Substitutions in a minibinder against BTBD19

The binder covered an exposed strand of human BTB/POZ domain-containing protein 19 (BTBD19), the hydrophobic and charged helical surface beside it, and a loop farther along. All structures and outcomes were computed, and none was measured.

Target sequence: MEPLGLVVHGKAEPFSAALRSLVNNPRYSDVCFVVGQERQEVFAHRCLLACRCNFFQRLLGTEPGPGVPSPVVLSTVPTEAFLAVLEFLYTNSVKLYRHSVLEVLTAAVEYGLEELRELCLQFVVKVLDVDLVCEALQVAVTFGLGQLQERCVAFIEAHSQEALRTRGFLELSAAALLPLLRSDKLCVDEAELVRAARSWARVGAAVLERPVAEVAAPVVKELRLALLAPAELSALEEQNRQEPLIPVEQIVEAWKCHALRRGDEARGAPCRRRRGTLPREHHRFLDLSFK

Starting binder, 81 residues: SKIVFIRIWAWLHSPERIIRYALEEAREYAEEGYEVWIFIYGGTEEELRRIFEALKELLEKAGLKVRIEIKDGTIWIEARE

Modelled complex:
Amino acid sequence: MEPLGLVVHGKAEPFSAALRSLVNNPRYSDVCFVVGQERQEVFAHRCLLACRCNFFQRLLGTEPGPGVPSPVVLSTVPTEAFLAVLEFLYTNSVKLYRHSVLEVLTAAVEYGLEELRELCLQFVVKVLDVDLVCEALQVAVTFGLGQLQERCVAFIEAHSQEALRTRGFLELSAAALLPLLRSDKLCVDEAELVRAARSWARVGAAVLERPVAEVAAPVVKELRLALLAPAELSALEEQNRQEPLIPVEQIVEAWKCHALRRGDEARGAPCRRRRGTLPREHHRFLDLSFK
Amino acid sequence: SKIVFIRIWAWLHSPERIIRYALEEAREYAEEGYEVWIFIYGGTEEELRRIFEALKELLEKAGLKVRIEIKDGTIWIEARE
């Protein structure tokens, strides 16, 4: 038998406080980060970063030159989020805030910090609200965070009208918008959803310098035009002439649904009412499969 | 050693702009002695393939030592002089 030894432990709080005092502290630092658009200098300690994070081990793995710490530029991460990452690496703990948690989550994914990522995900779910949910959905779709994506979609389904009016909605990628438009559970009238999609496509068109119709092309088939009143469909045709959004063929199929007075799903056009919406008078022939 | 890490959200820019920006940033930082790491997130599979093929060719033509990969909707570039 080997000799018996006993592991003993000092107090955790003073140990953590000592390491926390080194966050962004030039004392003993051997690397300087230049962080974000404002190019803020953040001082750090290679040994702590490399031993706690394989991304930083690889990033900082070349030998330091003698003298002045080598600069490392992190062009887009906000300083607050980067300092939160450092605090976690130094102390194994960090205070998370609603205003910065999505940027900390993004950094955790990028730097391969699995535990920090999971802690951020738990926090995002707790603080999710109408003004955060679309940005959270975009992060979830961008990084394949399936559980967060499901939670964001469910939240938006329950708060559809408010969520569609947010800046975060207008800034969604097409890939992030598709799960919302495919949902039968949205609590928004289809005429309002068409207007929201046009607003979304206009913002994308301005940013990407492409026609509204090109921006909208990946998503427009998910709009259920048969649910529009004839007057609303006519107004859509006039708007489409002035600013094309939706292919004429899709509008024609909606008119065929009204003209033939056939609302069953065998007609090949999407005509299922969103389950959170109230029936309208012109839906009587369309709702037969769900009544 | 000097390193720059650049993040690009692909759905916010045309493929042409992404290619131009990434090439310009890689050349400028590499001339200053940086090792350049570029991550391009999002975008459609077709757009990312277009960006990948263009940057692989153009960065090598610019005289840079390049490692470029595409995985899980992300293009990862390492470039240096």
């Amino acid at each position: 038998m080997e000799p018996l030894g006993l592991v003993v432990h000092g107090k955790a709080e003073p140990f953590s406080a000592a390491l926390r005092s080194l966050v962004n502290n030039p004392r003993y630092s051997d690397v300087c980060f230049v962080v974000g658009q404002e190019r803020q200098e953040v001082f750090a300690h290679r040994c702590l970063l490399a031993c706690r994070c394989n991304f930083f081990q690889r990033l900082l793995g070349t030998e330091p030159g003698p003298g002045v710490p080598s600069p490392v530029v992190l062009s887009t991460v906000p300083t607050e989020a980067f300092l939160a990452v450092l605090e976690f690496l130094y102390t194994n703990s960090v205070k998370l805030y609603r205003h910065s948690v999505l940027e900390v989550l993004t950094a955790a994914v990028e730097y391969g910090l699995e535990e920090l990522r999971e802690l951020c995900l738990q926090f995002v779910v707790k603080v999710l609200d109408v003004d955060l949910v679309c940005e959270a959905l975009q992060v979830a779709v961008t990084f394949g965070l399936g559980q967060l994506q499901e939670r964001c979609v469910a939240f938006i389904e329950a708060h559809s009208q408010e969520a569609l009016r947010t800046r975060g909605f207008l800034e969604l990628s097409a890939a992030a918008l598709l799960p919302l438009l495919r949902s039968d559970k949205l609590c928004v009238d289809e005429a309002e959803l068409v207007r929201a999609a046009r607003s979304w496509a206009r913002v994308g068109a301005a940013v990407l310098e492409r026609p509204v119709a090109e921006v909208a092309a990946p998503v427009v088939k998910e709009l259920r035009l048969a649910l529009l009143a004839p007057a609303e469909l006519s107004a859509l045709e006039e708007q489409n002439r002035q600013e094309p959004l939706i292919p004429v063929e899709q509008i024609v199929e909606a008119w065929k649904c009204h003209a033939l007075r056939r609302g069953d799903e065998a007609r090949g056009a999407p005509c299922r009412r969103r389950r959170g919406t109230l029936p309208r008078e012109h839906h009587r022939f369309l709702d037969l499969s769900f009544k | 050693s000097k390193i720059v890490f650049i993040r690009i959200w692909a759905w916010l820019h045309s493929p042409e702009r992404i290619i131009r920006y990434a090439l310009e940033e890689a050349r400028e930082y590499a001339e200053e002695g940086y090792e350049v790491w570029i991550f391009i997130y999002g975008g459609t599979e077709e757009e990312l393939r277009r960006i990948f093929e263009a940057l692989k060719e153009l960065l090598e033509k610019a005289g840079l030592k390049v490692r470029i990969e595409i995985k899980d909707g992300t293009i990862w570039i390492e470039a240096r002089e």

The binder's first strand paired with the target backbone at Val73 and Ser75, while its Trp9, Trp11 and Tyr41 lay around target Thr142 and Phe143. Each variant was compared with the parent sequence, meaning the best design up to that point.

1. I6D+L12W+S14W. Binder Ile6 had grazed target Ser75, and binder Leu12 and Ser14 had brushed the surface around target Leu208. The variant ranked about level and was not kept. Asp6 hydrogen-bonded to target Ser75, and the tryptophans lay against target Glu171, Val207, Leu208 and Arg210. Lost salt bridges to target Glu103 and Glu209 may have offset these gains.

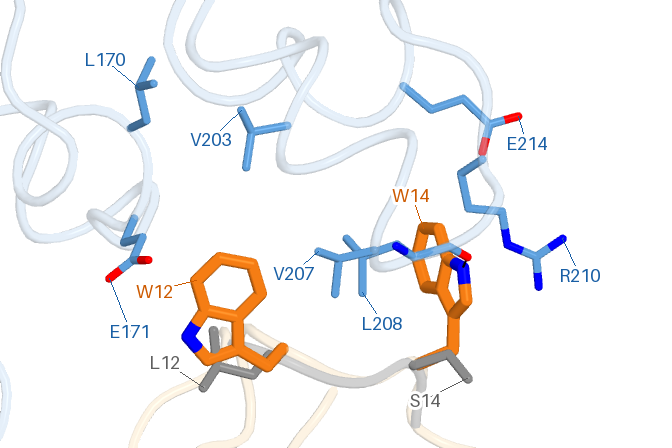
L12W+S14W near target Glu171, Val207, Leu208 and Arg210, with old side chains gray, new ones orange and target residues blue. The close-ups each come from a single predicted structure, whose polar contacts are dashed; the discussion ignores those that don't recur across predictions.

2. F5L. Binder Phe5, in the paired strand, had rested on target Leu74 and Glu110. Leucine ranked better and entered the parent sequence. It packed against target Phe55 and Leu74, and binder Ile3 gained a backbone hydrogen bond to target Pro71. The smaller hydrophobic side chain perhaps let the strand settle more comfortably.

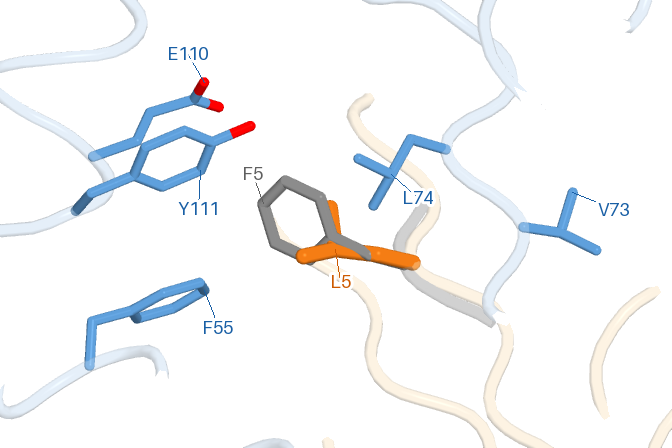
F5L beside target Phe55, Leu74 and Glu110.

3. R7Y+W11N+Y41F. Binder Arg7 had formed salt bridges with target Glu103 and Glu110, Trp11 had covered target Gln138, Thr142 and Ser173, and Tyr41 had hydrogen-bonded to target Glu110. The ranking hardly moved, and the parent sequence stayed. The pose changed, however: Tyr7 now paired with the target strand, Asn11 bonded to target Glu110, and Phe41 had no lasting contact. The result therefore said little about these substitutions in the original pose.

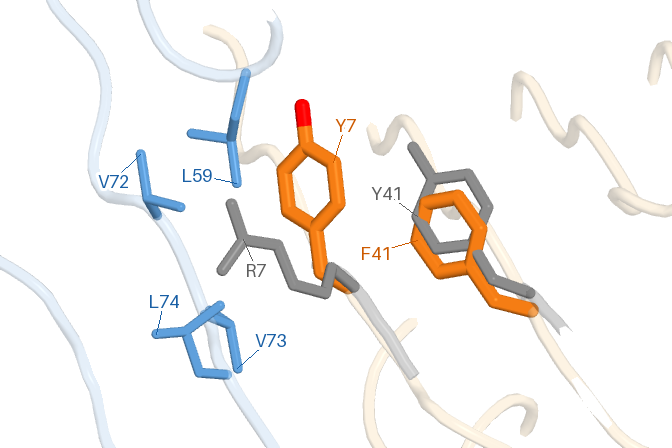
R7Y+Y41F with target Leu59, Val72, Val73 and Leu74, the old binder superimposed on the new pose.

4. H13V+R17N+W37L. Binder His13 had skimmed target Leu208, Arg17 had paired with target Glu209, and Trp37 had covered target Phe55, Arg58 and Leu59. This variant came out roughly even and was set aside. Leu37 scarcely reached the target, but Asn17 hydrogen-bonded to target Glu209 and binder Ser14 settled against target Leu208, possibly compensating.

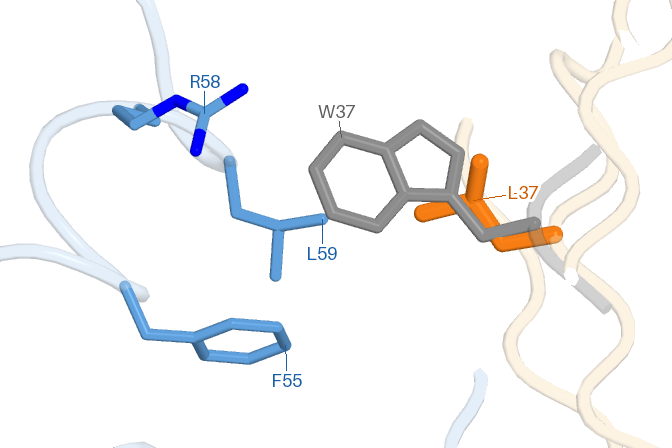
W37L beside target Phe55, Arg58 and Leu59.

5. I3F+L5F+L12R+L23W. Binder Ile3 had touched target Leu59, and Leu5 target Phe55 and Leu74; Leu12 had been marginal and Leu23 out of contact. The variant ranked slightly better, and all four substitutions were carried forward. Phe3 reached target Val72 as well as Leu59, while Phe5 returned to target Leu74 and Glu110. Broader hydrophobic cover at position 3 may have helped, but its share was not isolated.

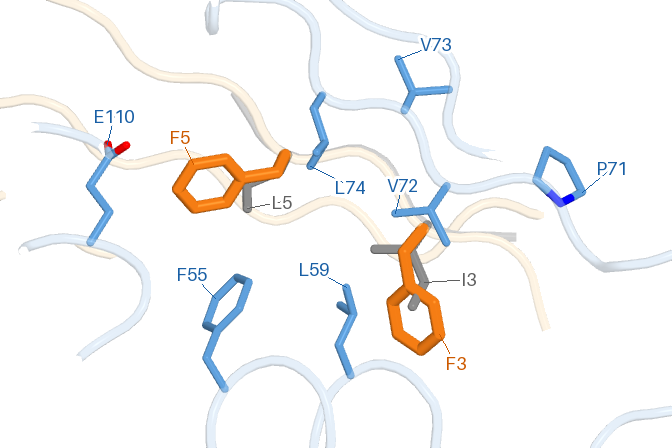
I3F+L5F among target Phe55, Leu59, Val72, Leu74 and Glu110.

6. F3I+H13Y+F39L. Binder Phe3 had spanned target Leu59 and Val72, His13 had grazed target Val207 and Leu208, and Phe39 had held no contact. The variant came out behind in the prediction. Ile3 no longer reached target Val72, and binder Trp11 left target Thr142; either loss could have contributed.

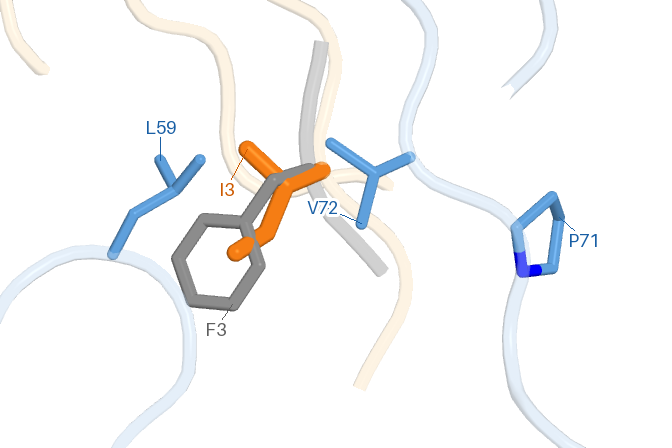
F3I beside target Leu59, Pro71 and Val72.

7. F3I+A10I+R50E. Besides Phe3, this replaced binder Ala10, which had brushed target Leu208, and Arg50, which had sat near the similarly charged target Arg210. It ranked far worse. Ile3 still touched target Leu59 and Val72, and neither Ile10 nor Glu50 made steady contact. The contacts did not explain so large a drop.

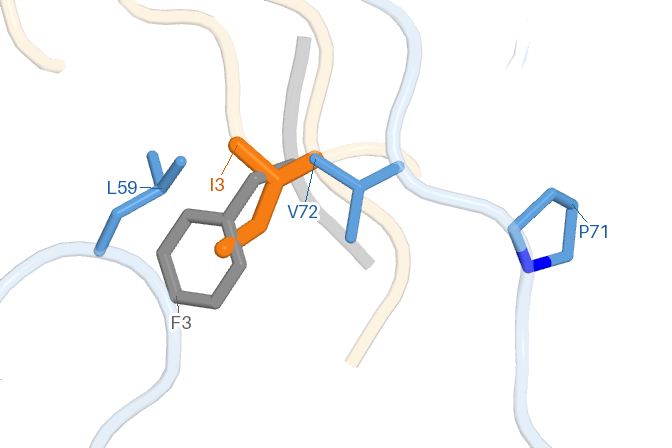
F3I with target Leu59, Pro71 and Val72.

8. F3I+Y41R+T44S. Binder Phe3 had lain on target Leu59 and Val72, and Tyr41 on target Glu110, Thr142 and Phe143; Thr44 had no partner. The combination ranked worse. Arg41 formed a salt bridge with target Glu110 but left target Thr142, and binder Arg7 lost its bridge to target Glu103. The new charge pair may have been a poor exchange for aromatic packing.

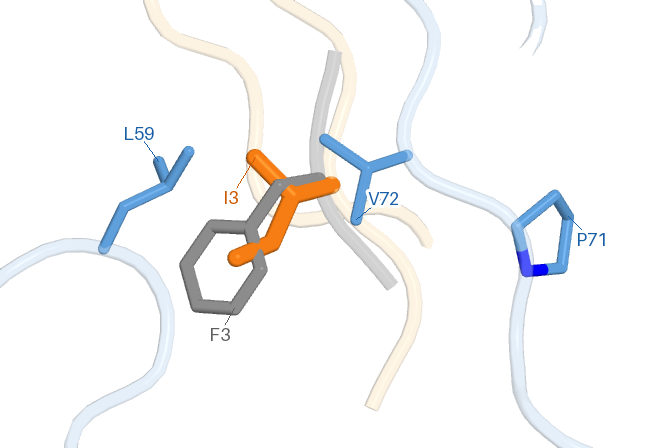
F3I against target Leu59, Pro71 and Val72.

9. F3I+R12F+E25D. Along with Phe3, this changed binder Arg12, in glancing contact with target Glu171 and Val207, and Glu25, outside the interface. The variant fell far behind in the prediction. It could not be placed reliably on the target, so no structural reason could be given.

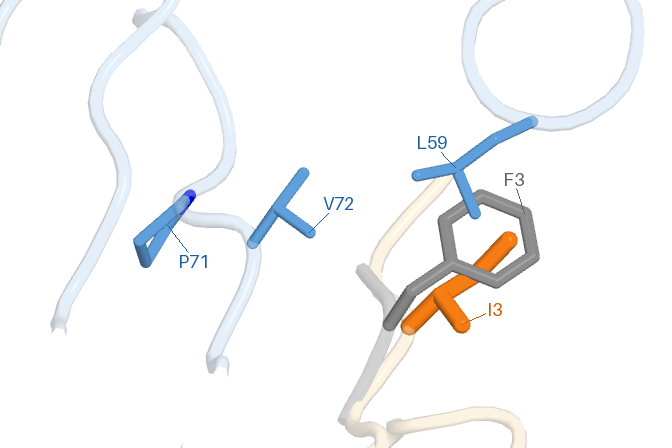
F3I shown with target Leu59, Pro71 and Val72.

10. F39R+R67E. Neither binder residue had touched the target consistently in the parent sequence. The pair came out slightly ahead in the prediction and was kept. The new side chains also stayed out of contact, but binder Phe5 now reached target Phe55, suggesting an indirect effect.

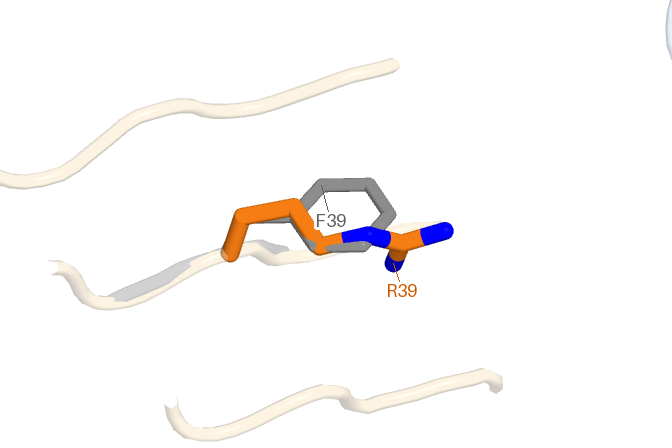
F39R, with no target residue near enough to draw.

11. F3I+R39W+E67R. Binder Phe3 had rested on target Leu59, while binder Arg39 and Glu67 had no stable partners. The variant ranked slightly worse. Trp39 packed against target Phe55 and Glu110, but binder Phe5 lost target Phe55, so the new ring perhaps only competed for that surface.

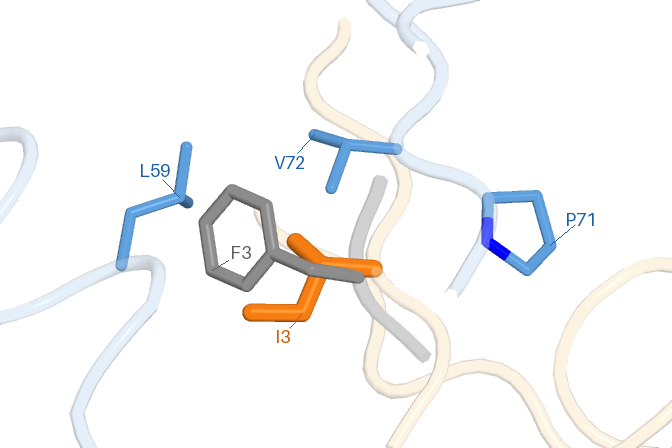
F3I next to target Leu59, Pro71 and Val72.

12. P15R. Binder Pro15, in the first helix, had just reached target Arg210. Arginine ranked slightly better and joined the parent sequence. It made no persistent contact, leaving the small gain unexplained.

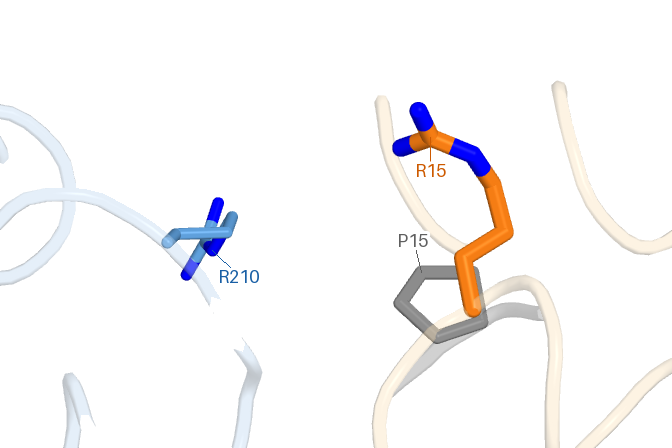
P15R near target Arg210.

13. K2T+F3I. Binder Lys2 had leaned on target Pro71, and Phe3 on target Leu59 and Val72. The prediction was essentially unchanged, and the parent sequence stood. Ile3 gave up target Val72, but Thr2 met target Ser70 and Val72, which may have made up for the missing ring.

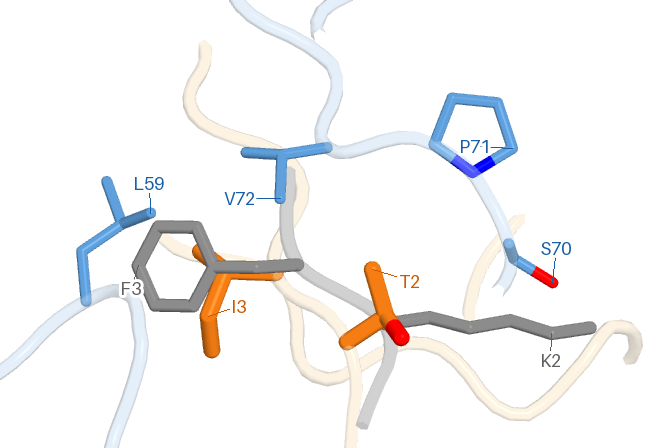
K2T+F3I beside target Leu59, Ser70, Pro71 and Val72.

14. R12K+R20A. Binder Arg12 had skimmed target Val207, and Arg20 had lain outside the interface. The variant ranked about the same and was not adopted. Lys12 kept the same faint contact, consistent with neither arginine contributing much.

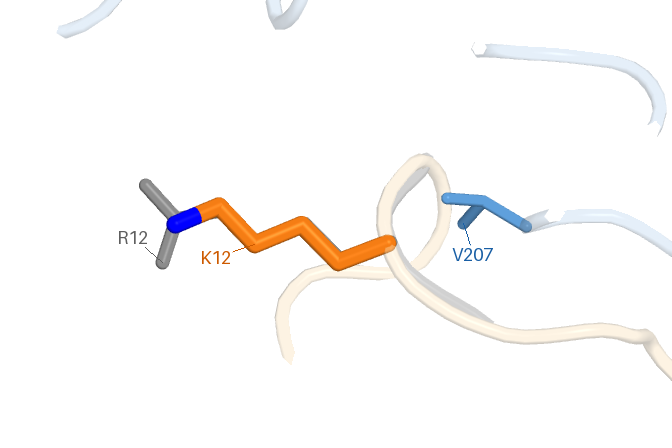
R12K near target Val207.

15. K2T+R15P. Binder Lys2 had touched target Pro71, whereas Arg15 had no regular partner. This came out about even, leaving the parent sequence in place. Thr2 lay against target Ser70 and hydrogen-bonded to the backbone of target Pro71, perhaps balancing a small cost of restoring proline.

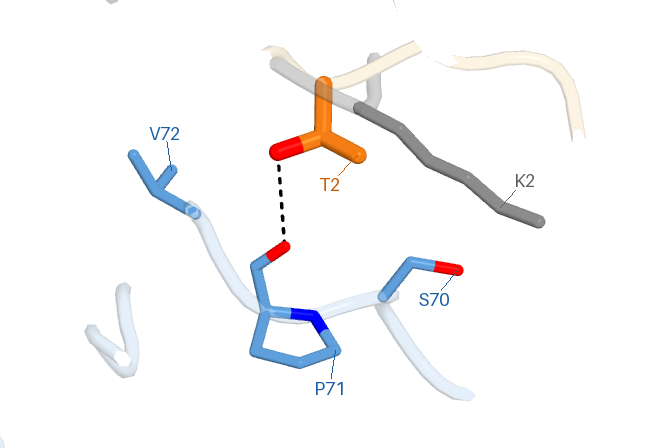
K2T beside target Ser70, Pro71 and Val72.

16. R7H. Binder Arg7 had lain along target Thr76 and formed a salt bridge with target Glu110. Histidine ranked far worse. It hydrogen-bonded to both residues, but the salt bridge was gone, as were binder Phe5's packing on target Phe55 and one of its hydrogen bonds to target Ser75. A shorter, mostly neutral side chain probably suited this acidic patch less well in this pose.

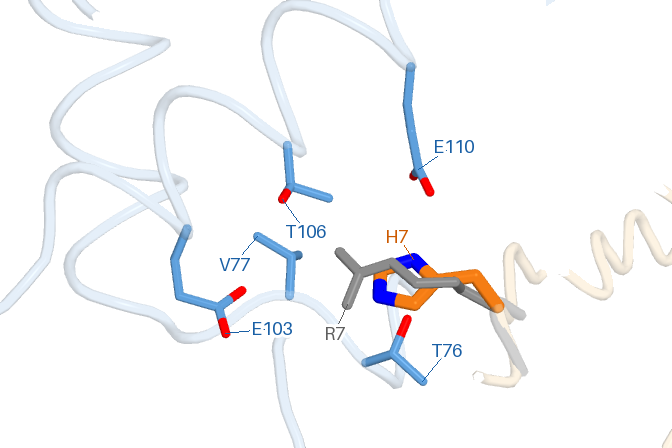
R7H among target Thr76, Glu103, Thr106 and Glu110.

17. F3I+R15P. Binder Phe3 had covered target Leu59 and Val72, with Arg15 clear of the target. The variant came out behind in the prediction. Ile3 lost target Val72 and the backbone bond to target Pro71, and binder Ser14 left target Leu208 and Glu209. Both reversions may have contributed.

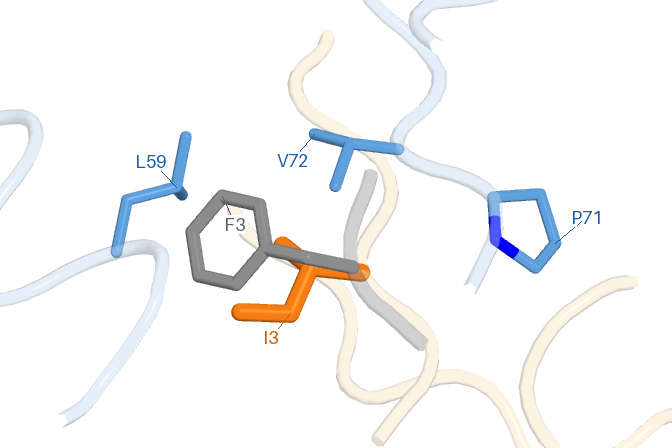
F3I alongside target Leu59, Pro71 and Val72.

The best design overall was variant 12, which differed from the start by I3F+L12R+P15R+L23W+F39R+R67E. It ranked far better than the starting binder, and its interface was predicted with confidence.

Final sequence: SKFVFIRIWAWRHSRERIIRYAWEEAREYAEEGYEVWIRIYGGTEEELRRIFEALKELLEKAGLKVEIEIKDGTIWIEARE

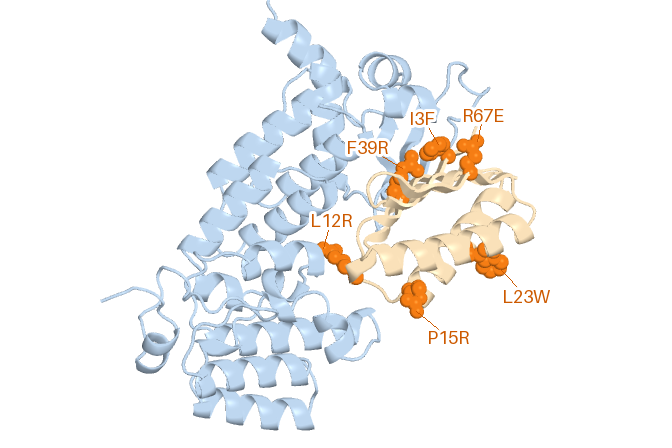
The final complex, with the target pale blue, the binder pale orange and side chains that differ from the start as orange spheres.

The predictions favored a binder strand paired with target Pro71, Val73 and Ser75, carrying hydrophobic side chains at positions 3 and 5 for target Phe55, Leu59, Val72 and Leu74. Phenylalanine appeared preferable at position 3, although it was never changed alone: variants restoring isoleucine ranked lower except alongside Thr2. At position 5, leucine came out ahead in the only direct comparison, though the final design carried phenylalanine.

Beyond that pairing, the favored designs set binder Arg7 and Tyr41 against target Glu110, and the rings of binder Trp9, Trp11 and Tyr41 around target Thr142 and Phe143. Binder Trp37 and Arg17 also made contacts but were replaceable in one combination. The clearest thing to avoid was histidine at position 7. The combinations containing Ile10 and Glu50, Phe12 and Asp25, or Arg41 were also disfavored, with no single cause established, and extra tryptophans at binder positions 12, 14 and 39 added contacts without putting their variants ahead.